# Substitutions in a nanobody designed against a DUF424 family protein

The target is a DUF424 family protein from Candidatus Aenigmatarchaeota archaeon.

Target sequence: MPVVLDMPSNKFWSKVVKTKFDVLVAICDENIVGKEIEIERGFKVVASERFYKEKLINEEEAIELMKEATIGNLLGENIVKLAIEKNIISPEGVILIGEIPHAQFVKI

Starting nanobody (VHH), numbered sequentially along the chain: QVQLVESGGGLVQAGGSLRLSCAASGFTSRLDFMAWFRRAPGKEREFVAYIFLFNGLTEYTDSVKGRFTISRDHAKNTVSLQMNSLRPEDTAVYYCAKSRGLTPLAYGYWGQGTRVTVSA

Modelled complex:
């Protein structure tokens, strides 16, 4: 075995909301939840813990959740990049909230 | 197109109550967030509360927890803010907002505001 590098892996906060017809997943890069995000001068919003912060997950778990969900809400550079890589969303659907990438998907 | 019209503001004594209403005209979605923001004299807009229309999830800024309640009217196009135990520091113009998409972080539609004055 070569020397094992201690490589950080991306972690995400997630929340799953199930209804009769839908599975909504909210996923946010770990380092964004609870932070104030300045959208424009003097106007700030907070990446809501109540909306995102239920379970801390890794990339493999995030991929599985996004593939199973009917509705997705993704906030952060890492989760959005991962979703694009896995063809869950297209790059054209990404917007910026302040400087933070956000994307959503709805599967019919 | 979406238009938001607030009502219910006015002058009230400290300890009193007011109920604000926000009537939405135009298309709304069960995936929308509806929120209240406020701007006190000389200050920037600040978040007060939101309700996620999908499942009724609410969140409040700390200074109003236990005193304010955001709710959706059964008519589905009206959101209300019940404000109890009002304090002079609650004096502000209150704005109704609707999200642009599935996020509590991006409000693309705003009302013109309704003024609330809380006297000592």
């Amino acid at each position: 075995m070569p020397v094992v590098l201690d490589m950080p892996s991306n972690k995400f906060w997630s929340k799953v909301v199930k209804t009769k017809f839908d599975v909504l997943v909210a996923i946010c890069d770990e380092n964004i939840v609870g932070k104030e995000i300045e959208i424009e001068r003097g106007f700030k919003v907070v990446a809501s813990e109540r909306f995102y912060k239920e379970k801390l997950i890794n990339e493999e778990e995030a991929i599985e959740l996004m593939k199973e969900a009917t509705i997705g809400n993704l906030l952060g550079e890492n989760i959005v990049k991962l979703a694009i890589e896995k063809n869950i969303i297209s790059p054209e659907g990404v917007i910026l909230i302040g400087e933070i990438p956000h994307a959503q998907f709805v599967k019919i | 197109q979406v238009q938001l019209v607030e009502s219910g503001g006015g002058l009230v004594q400290a300890g009193g109550s007011l109920r604000l209403s926000c009537a939405a005209s135009g298309f709304t979605s069960r995936l929308d967030f509806m929120a209240w923001f406020r701007r006190a004299p000389g200050k920037e807009r600040e978040f007060v509360a939101y309700i996620f229309l999908f499942n009724g999830l609410t969140e409040y800024t700390d200074s109003v927890k236990g005193r304010f309640t955001i709710s959706r009217d059964h008519a589905k196009n009206t959101v209300s803010l019940q404000m109890n135990s009002l304090r002079p520091e609650d004096t502000a113009v209150y704005y109704c907002a609707k999200s642009r998409g599935l996020t509590p972080l991006a409000y693309g539609y705003w009302g013109q505001g309704t003024r609330v004055t809380v006297s000592a």

All structures here are computed models, and every effect on binding is a prediction rather than a measurement.

## 1. Y50T

Y50T seems to leave predicted affinity about intact. In the starting design, which serves as the parent, binder Y50 in CDR2 hydrogen-bonds to target S48. The shorter threonine makes no lasting contact, and binder N55 also loses target V17. The tyrosine's hydrogen bond appears dispensable, but the substitution is not carried forward.

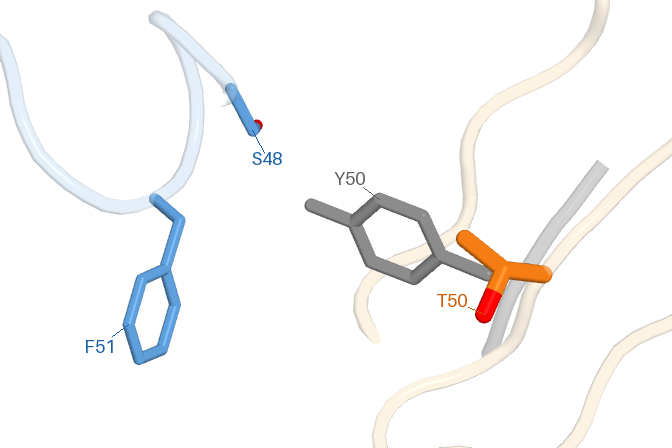
Y50T beside target S48 and F51, with the old side chain in gray, the new one in orange and target residues in blue. Dashes in these pictures mark polar contacts in a single prediction; some don't hold up in repeat predictions, and the text doesn't count them.

## 2. L31A/F52Y

Assuming the binder acquires L31A/F52Y, the complex is predicted to be less stable. In the parent, L31 in CDR1 rests against target I71, and F52 in CDR2 against target L24 and F51. The variant cannot be placed reliably on the target. Either trimming the leucine or adding a hydroxyl among nonpolar groups could be responsible, and neither substitution is kept.

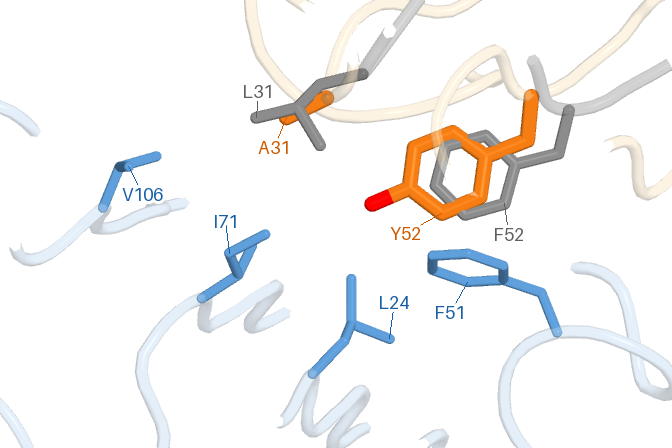
L31A/F52Y with target L24, F51, I71 and V106.

## 3. F54D

Under the F54D variant, interaction with the target is expected to be disfavoured. The parent's F54, in CDR2, lies across target V17, T19, D22, L24 and I71. Aspartate yields no dependable model of the complex, but a small, charged side chain probably suits neither this largely nonpolar patch nor the like charge of target D22. F54 stays.

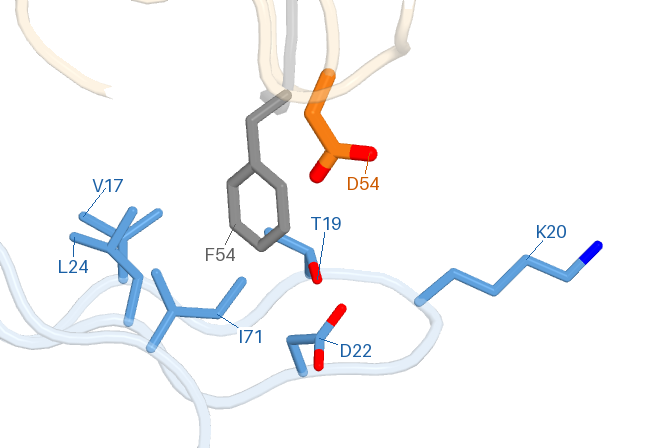
F54D with target V17, T19, K20, D22, L24 and I71.

## 4. F33W/L57I

With F33W/L57I in place, the binder is predicted to bind the target worse. In the parent, F33 in CDR1 and L57 in CDR2 both meet target F51, and the leucine also touches target R50. The variant's binding geometry is uncertain, and the effects of the larger ring and the altered branching cannot be separated. Both substitutions are dropped.

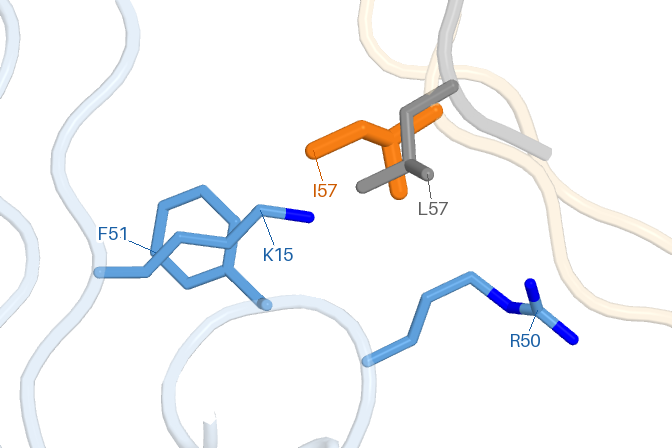
L57I with target K15, R50 and F51.

## 5. T103Q

T103Q appears to make little difference to computed affinity. Binder T103, in CDR3, sits against target I97 and H102, whereas glutamine touches target I95 and H102. Exchanging one isoleucine neighbour for another may be an even trade. The parent keeps its threonine.

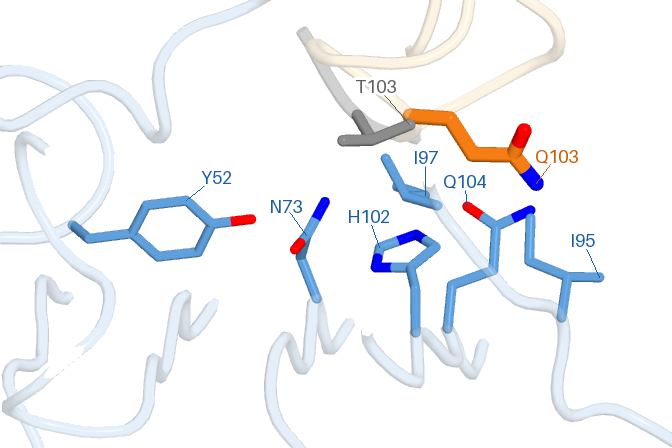
T103Q among target residues including I95, I97 and H102.

## 6. F54H

If the binder acquires F54H, the modelled complex is less stable. Histidine keeps a flat ring at the CDR2 position that covers target V17, L24 and I71, yet no trustworthy bound arrangement emerges. Its ring is smaller and more polar, which suggests that aromatic character alone does not satisfy this patch. The parent is unchanged.

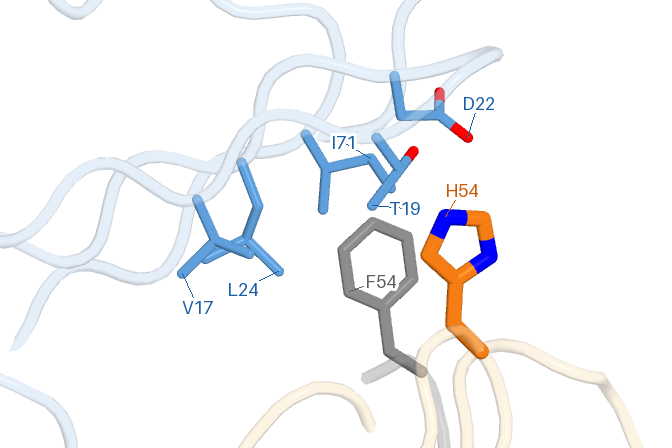
F54H with target V17, T19, D22, L24 and I71.

## 7. A106L

Under A106L, interaction with the target is predicted to be strongly favoured. Binder A106, in CDR3, has no persistent partner, while leucine just grazes target I39 and I95. Binder Y50 and E59 also settle against target S48, although the salt bridge from binder R45 to target E40 is lost. Leucine may extend the nonpolar interface, but such light contact does not fully explain so large a gain. This variant becomes the parent.

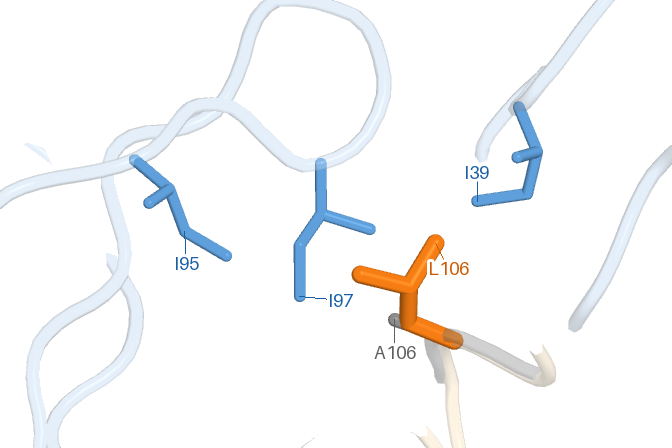
A106L with target I39, I95 and I97.

## 8. F54L

F54L seems to diminish predicted affinity sharply. Leucine at this CDR2 position still touches target T19, but gives up target V17, D22, L24 and I71. Hydrophobicity alone is apparently insufficient. Together with the aspartate and histidine variants, this suggests that the patch needs a side chain both broad and nonpolar. F54 is retained.

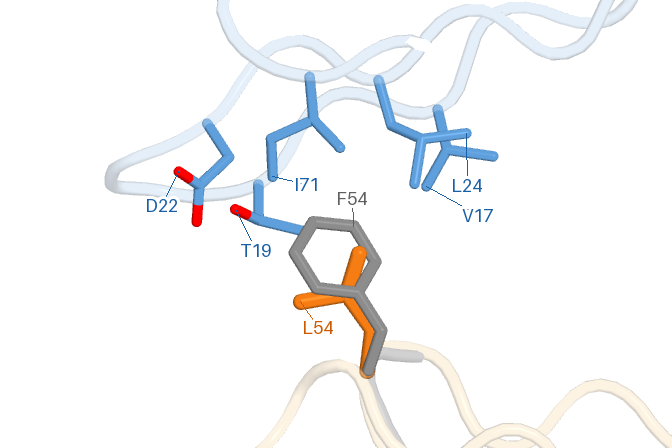
F54L with target V17, T19, D22, L24 and I71.

## 9. R30K

Assuming the binder takes on R30K, the complex is expected to be less stable. Binder R30, in CDR1, forms a salt bridge with target D22, whereas lysine holds no consistent contact despite its identical charge. The pairing probably depends on arginine's reach and its broad, hydrogen-bonding guanidinium group. The parent keeps R30.

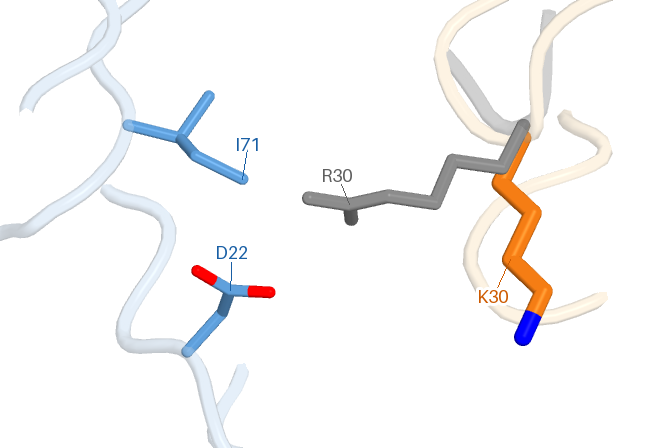
R30K with target D22 and I71.

## 10. L102Q

With L102Q in place, the models suggest that the binder holds the target less well. The parent's L102, in CDR3, lies against target N73 and Q104 and forms backbone hydrogen bonds to both. Glutamine keeps those bonds and adds others, to target Q104 and the backbone of target G72, while binder T103 gains contact with target H102.

However, packing against target N73 disappears, as does that of binder Y50 and E59 against target S48. The added bonds may not repay the lost packing and the cost of stripping water from an amide. The substitution is discarded.

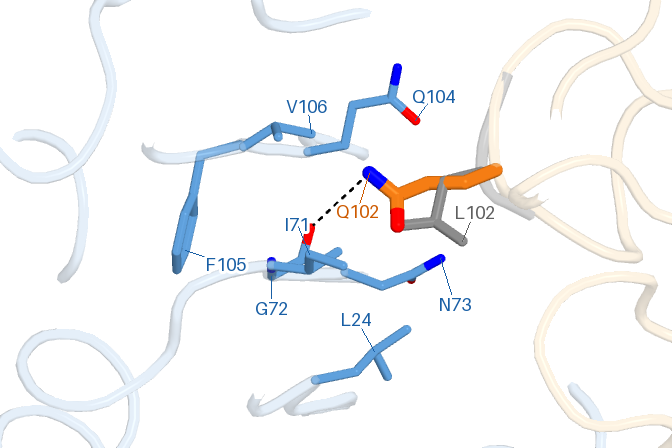
L102Q among target residues including G72, N73 and Q104.

## 11. L53N

L53N seems to enhance computed affinity. Neither leucine nor asparagine at this CDR2 position keeps contact with the target, so the contacts do not explain the result. An indirect effect on the loop bearing binder F52 and F54 is possible. The parent now carries L53N/A106L.

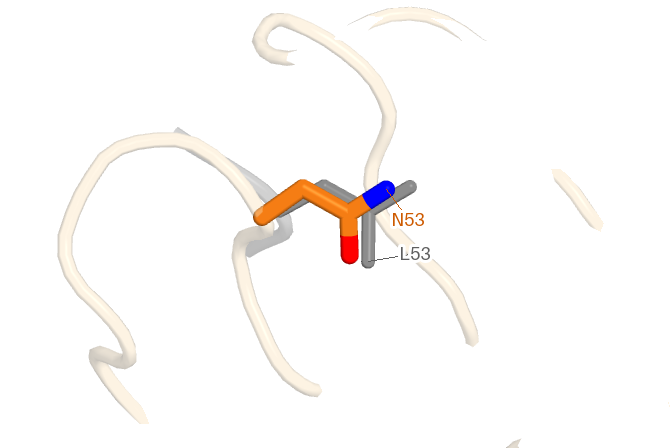
L53N, with no target residue near enough to be drawn.

## 12. L102A

Should the binder acquire L102A, the complex is predicted to lose stability. Alanine preserves the backbone hydrogen bonds from CDR3 to target N73 and Q104, but loses the packing that leucine makes against target L24 and N73 in the current parent. The side chain therefore seems to contribute nonpolar bulk that a methyl group cannot supply. The variant is set aside.

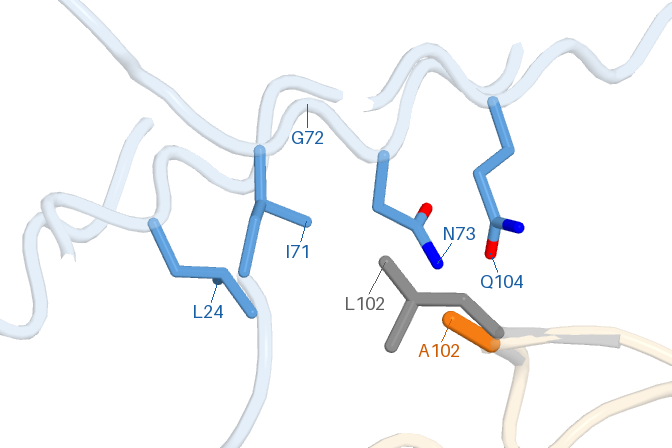
L102A with target L24, I71, G72, N73 and Q104.

## 13. L105F

Under the L105F variant, the modelled interaction is strongly disfavoured. Binder L105, in CDR3, nestles among target V45, A47, L75 and I97. Phenylalanine keeps these neighbours and adds target Y52, and binder T103 gains a hydrogen bond to target H102. Elsewhere, binder R45 loses its packing against target F43, as does binder E59 against target S48 and R50. The ring may be too large for the pocket, shifting other parts of the interface. L105 stays.

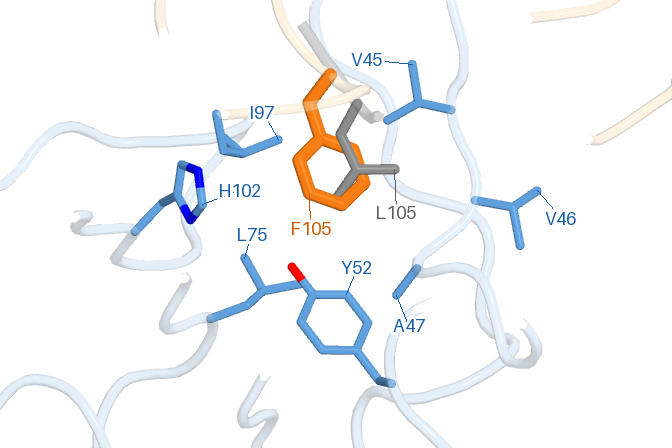
L105F among target residues including V45, A47, Y52, L75 and I97.

## 14. L105D

With L105D in place, the binder is expected to bind about as well as the parent. Of the leucine's partners, aspartate retains only target I97, and binder F54 loses target D22. Meanwhile, binder F37, T103 and P104 gain contact with target V45, I97 and S48, respectively. Tolerance of a charge in this nonpolar pocket is surprising and may reflect that compensation. The substitution is not adopted.

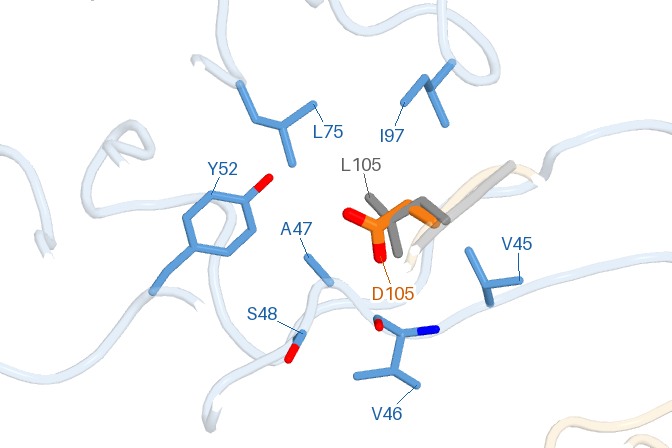
L105D among target residues including V45, A47, S48, L75 and I97.

## 15. E59H

E59H appears to reduce predicted affinity greatly. Binder E59, in CDR2, hydrogen-bonds to target S48 and lies against both that serine and target R50. Histidine keeps the packing but not the bond. That loss, perhaps together with the removal of a negative charge near target R50, is a likely cause. The parent keeps E59.

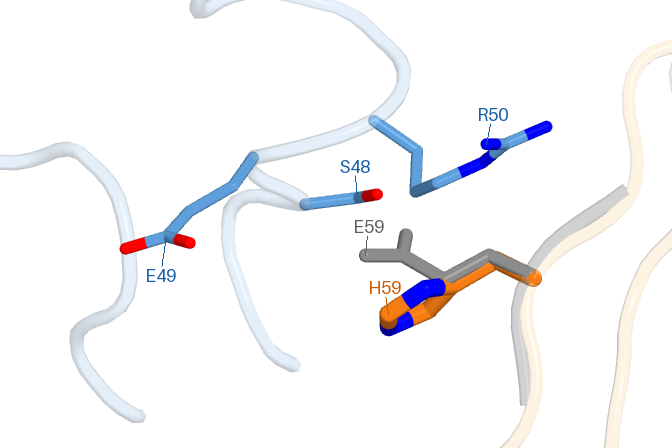
E59H with target S48, E49 and R50.

## 16. Y50W/L102V

Assuming the binder acquires Y50W/L102V, the complex is computed to be more stable. In CDR2, tryptophan trades the tyrosine's hydrogen bond to target S48 for packing against target F51. In CDR3, valine touches target I71 instead of L24 and N73, and keeps the backbone hydrogen bonds to target N73 and Q104.

Binder T103 gains a hydrogen bond to target H102, while binder L57, E59 and L105 lose packing against target F51, S48 and A47, respectively. A better nonpolar fit may underlie the gain, but neither substitution can be credited alone. Both pass into the parent.

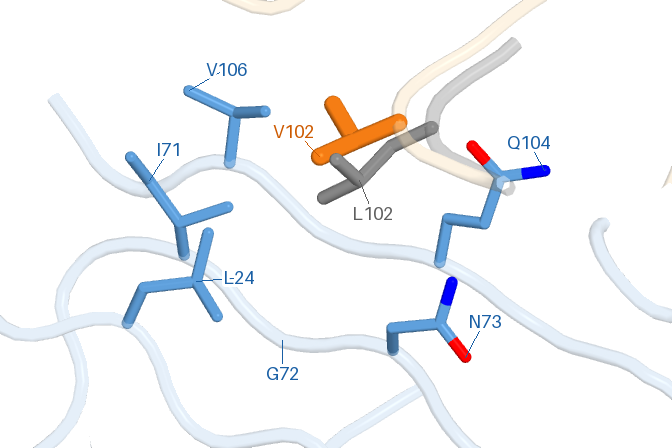
L102V among target residues including L24, I71, N73 and Q104.

## 17. L57Y

Under L57Y, interaction with the target is predicted to be heavily disfavoured. Binder L57, in CDR2, leans on target R50. Tyrosine keeps that contact and reaches target K15, but binder W50 loses target F51 and binder E59 loses target R50. The larger side chain may make its new contact at its neighbours' expense. The substitution is not kept.

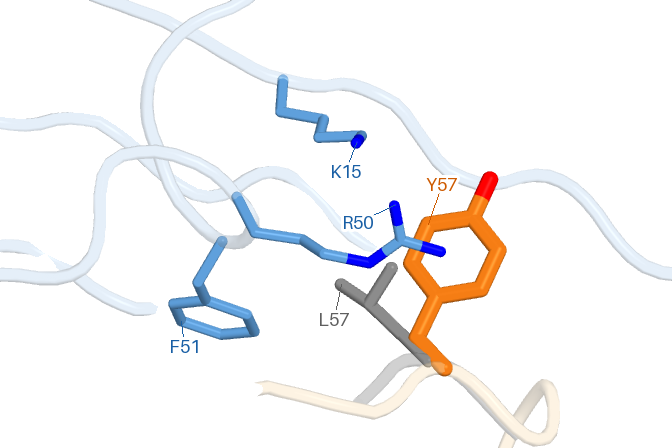
L57Y with target K15, R50 and F51.

## Final design and what the target favours

The best design is variant 16, which carries Y50W/L53N/L102V/A106L. It is predicted to bind far better than the starting design, and its interface is modelled with confidence.

Final sequence: QVQLVESGGGLVQAGGSLRLSCAASGFTSRLDFMAWFRRAPGKEREFVAWIFNFNGLTEYTDSVKGRFTISRDHAKNTVSLQMNSLRPEDTAVYYCAKSRGVTPLLYGYWGQGTRVTVSA

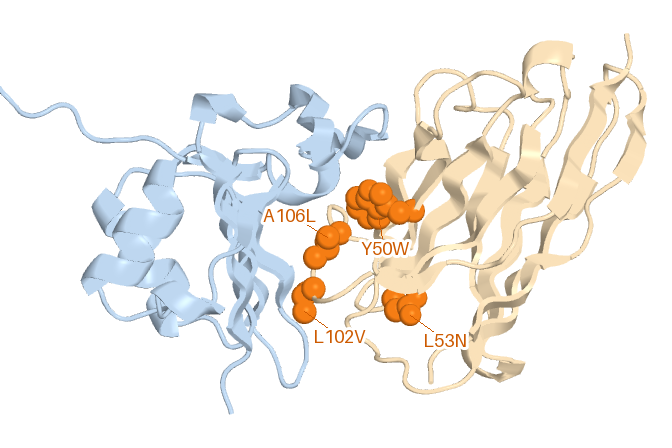
The whole final complex, with the target in pale blue, the binder in pale orange and the side chains of Y50W/L53N/L102V/A106L as orange spheres.

The predictions favour a largely nonpolar interface with specific polar anchors. Binder position 54 does best with phenylalanine spread over target V17, L24 and I71. Binder F33, W50, F52 and P104 gather around target F51, and framework residues F37, R45 and W110 meet target F43, although their individual contributions are untested. The preferred anchors are binder R30, paired with target D22, and binder E59, bonded to target S48.

In CDR3, the models favour a medium-sized aliphatic residue at position 102, where backbone hydrogen bonds engage target N73 and Q104. Leucine serves there, as does valine in combination with binder W50. Leucine is strongly preferred to alanine at binder position 106, which rests against target I97 in the final complex. Asparagine at binder position 53 also helps, for reasons the contacts do not reveal.

The predictions argue against smaller or more polar residues at binder position 54, alanine or glutamine at 102, lysine at 30 and histidine at 59, as well as the pairs L31A/F52Y and F33W/L57I. They also disfavour bulky rings at binder positions 57 and 105, where new local contacts come with losses elsewhere in the interface.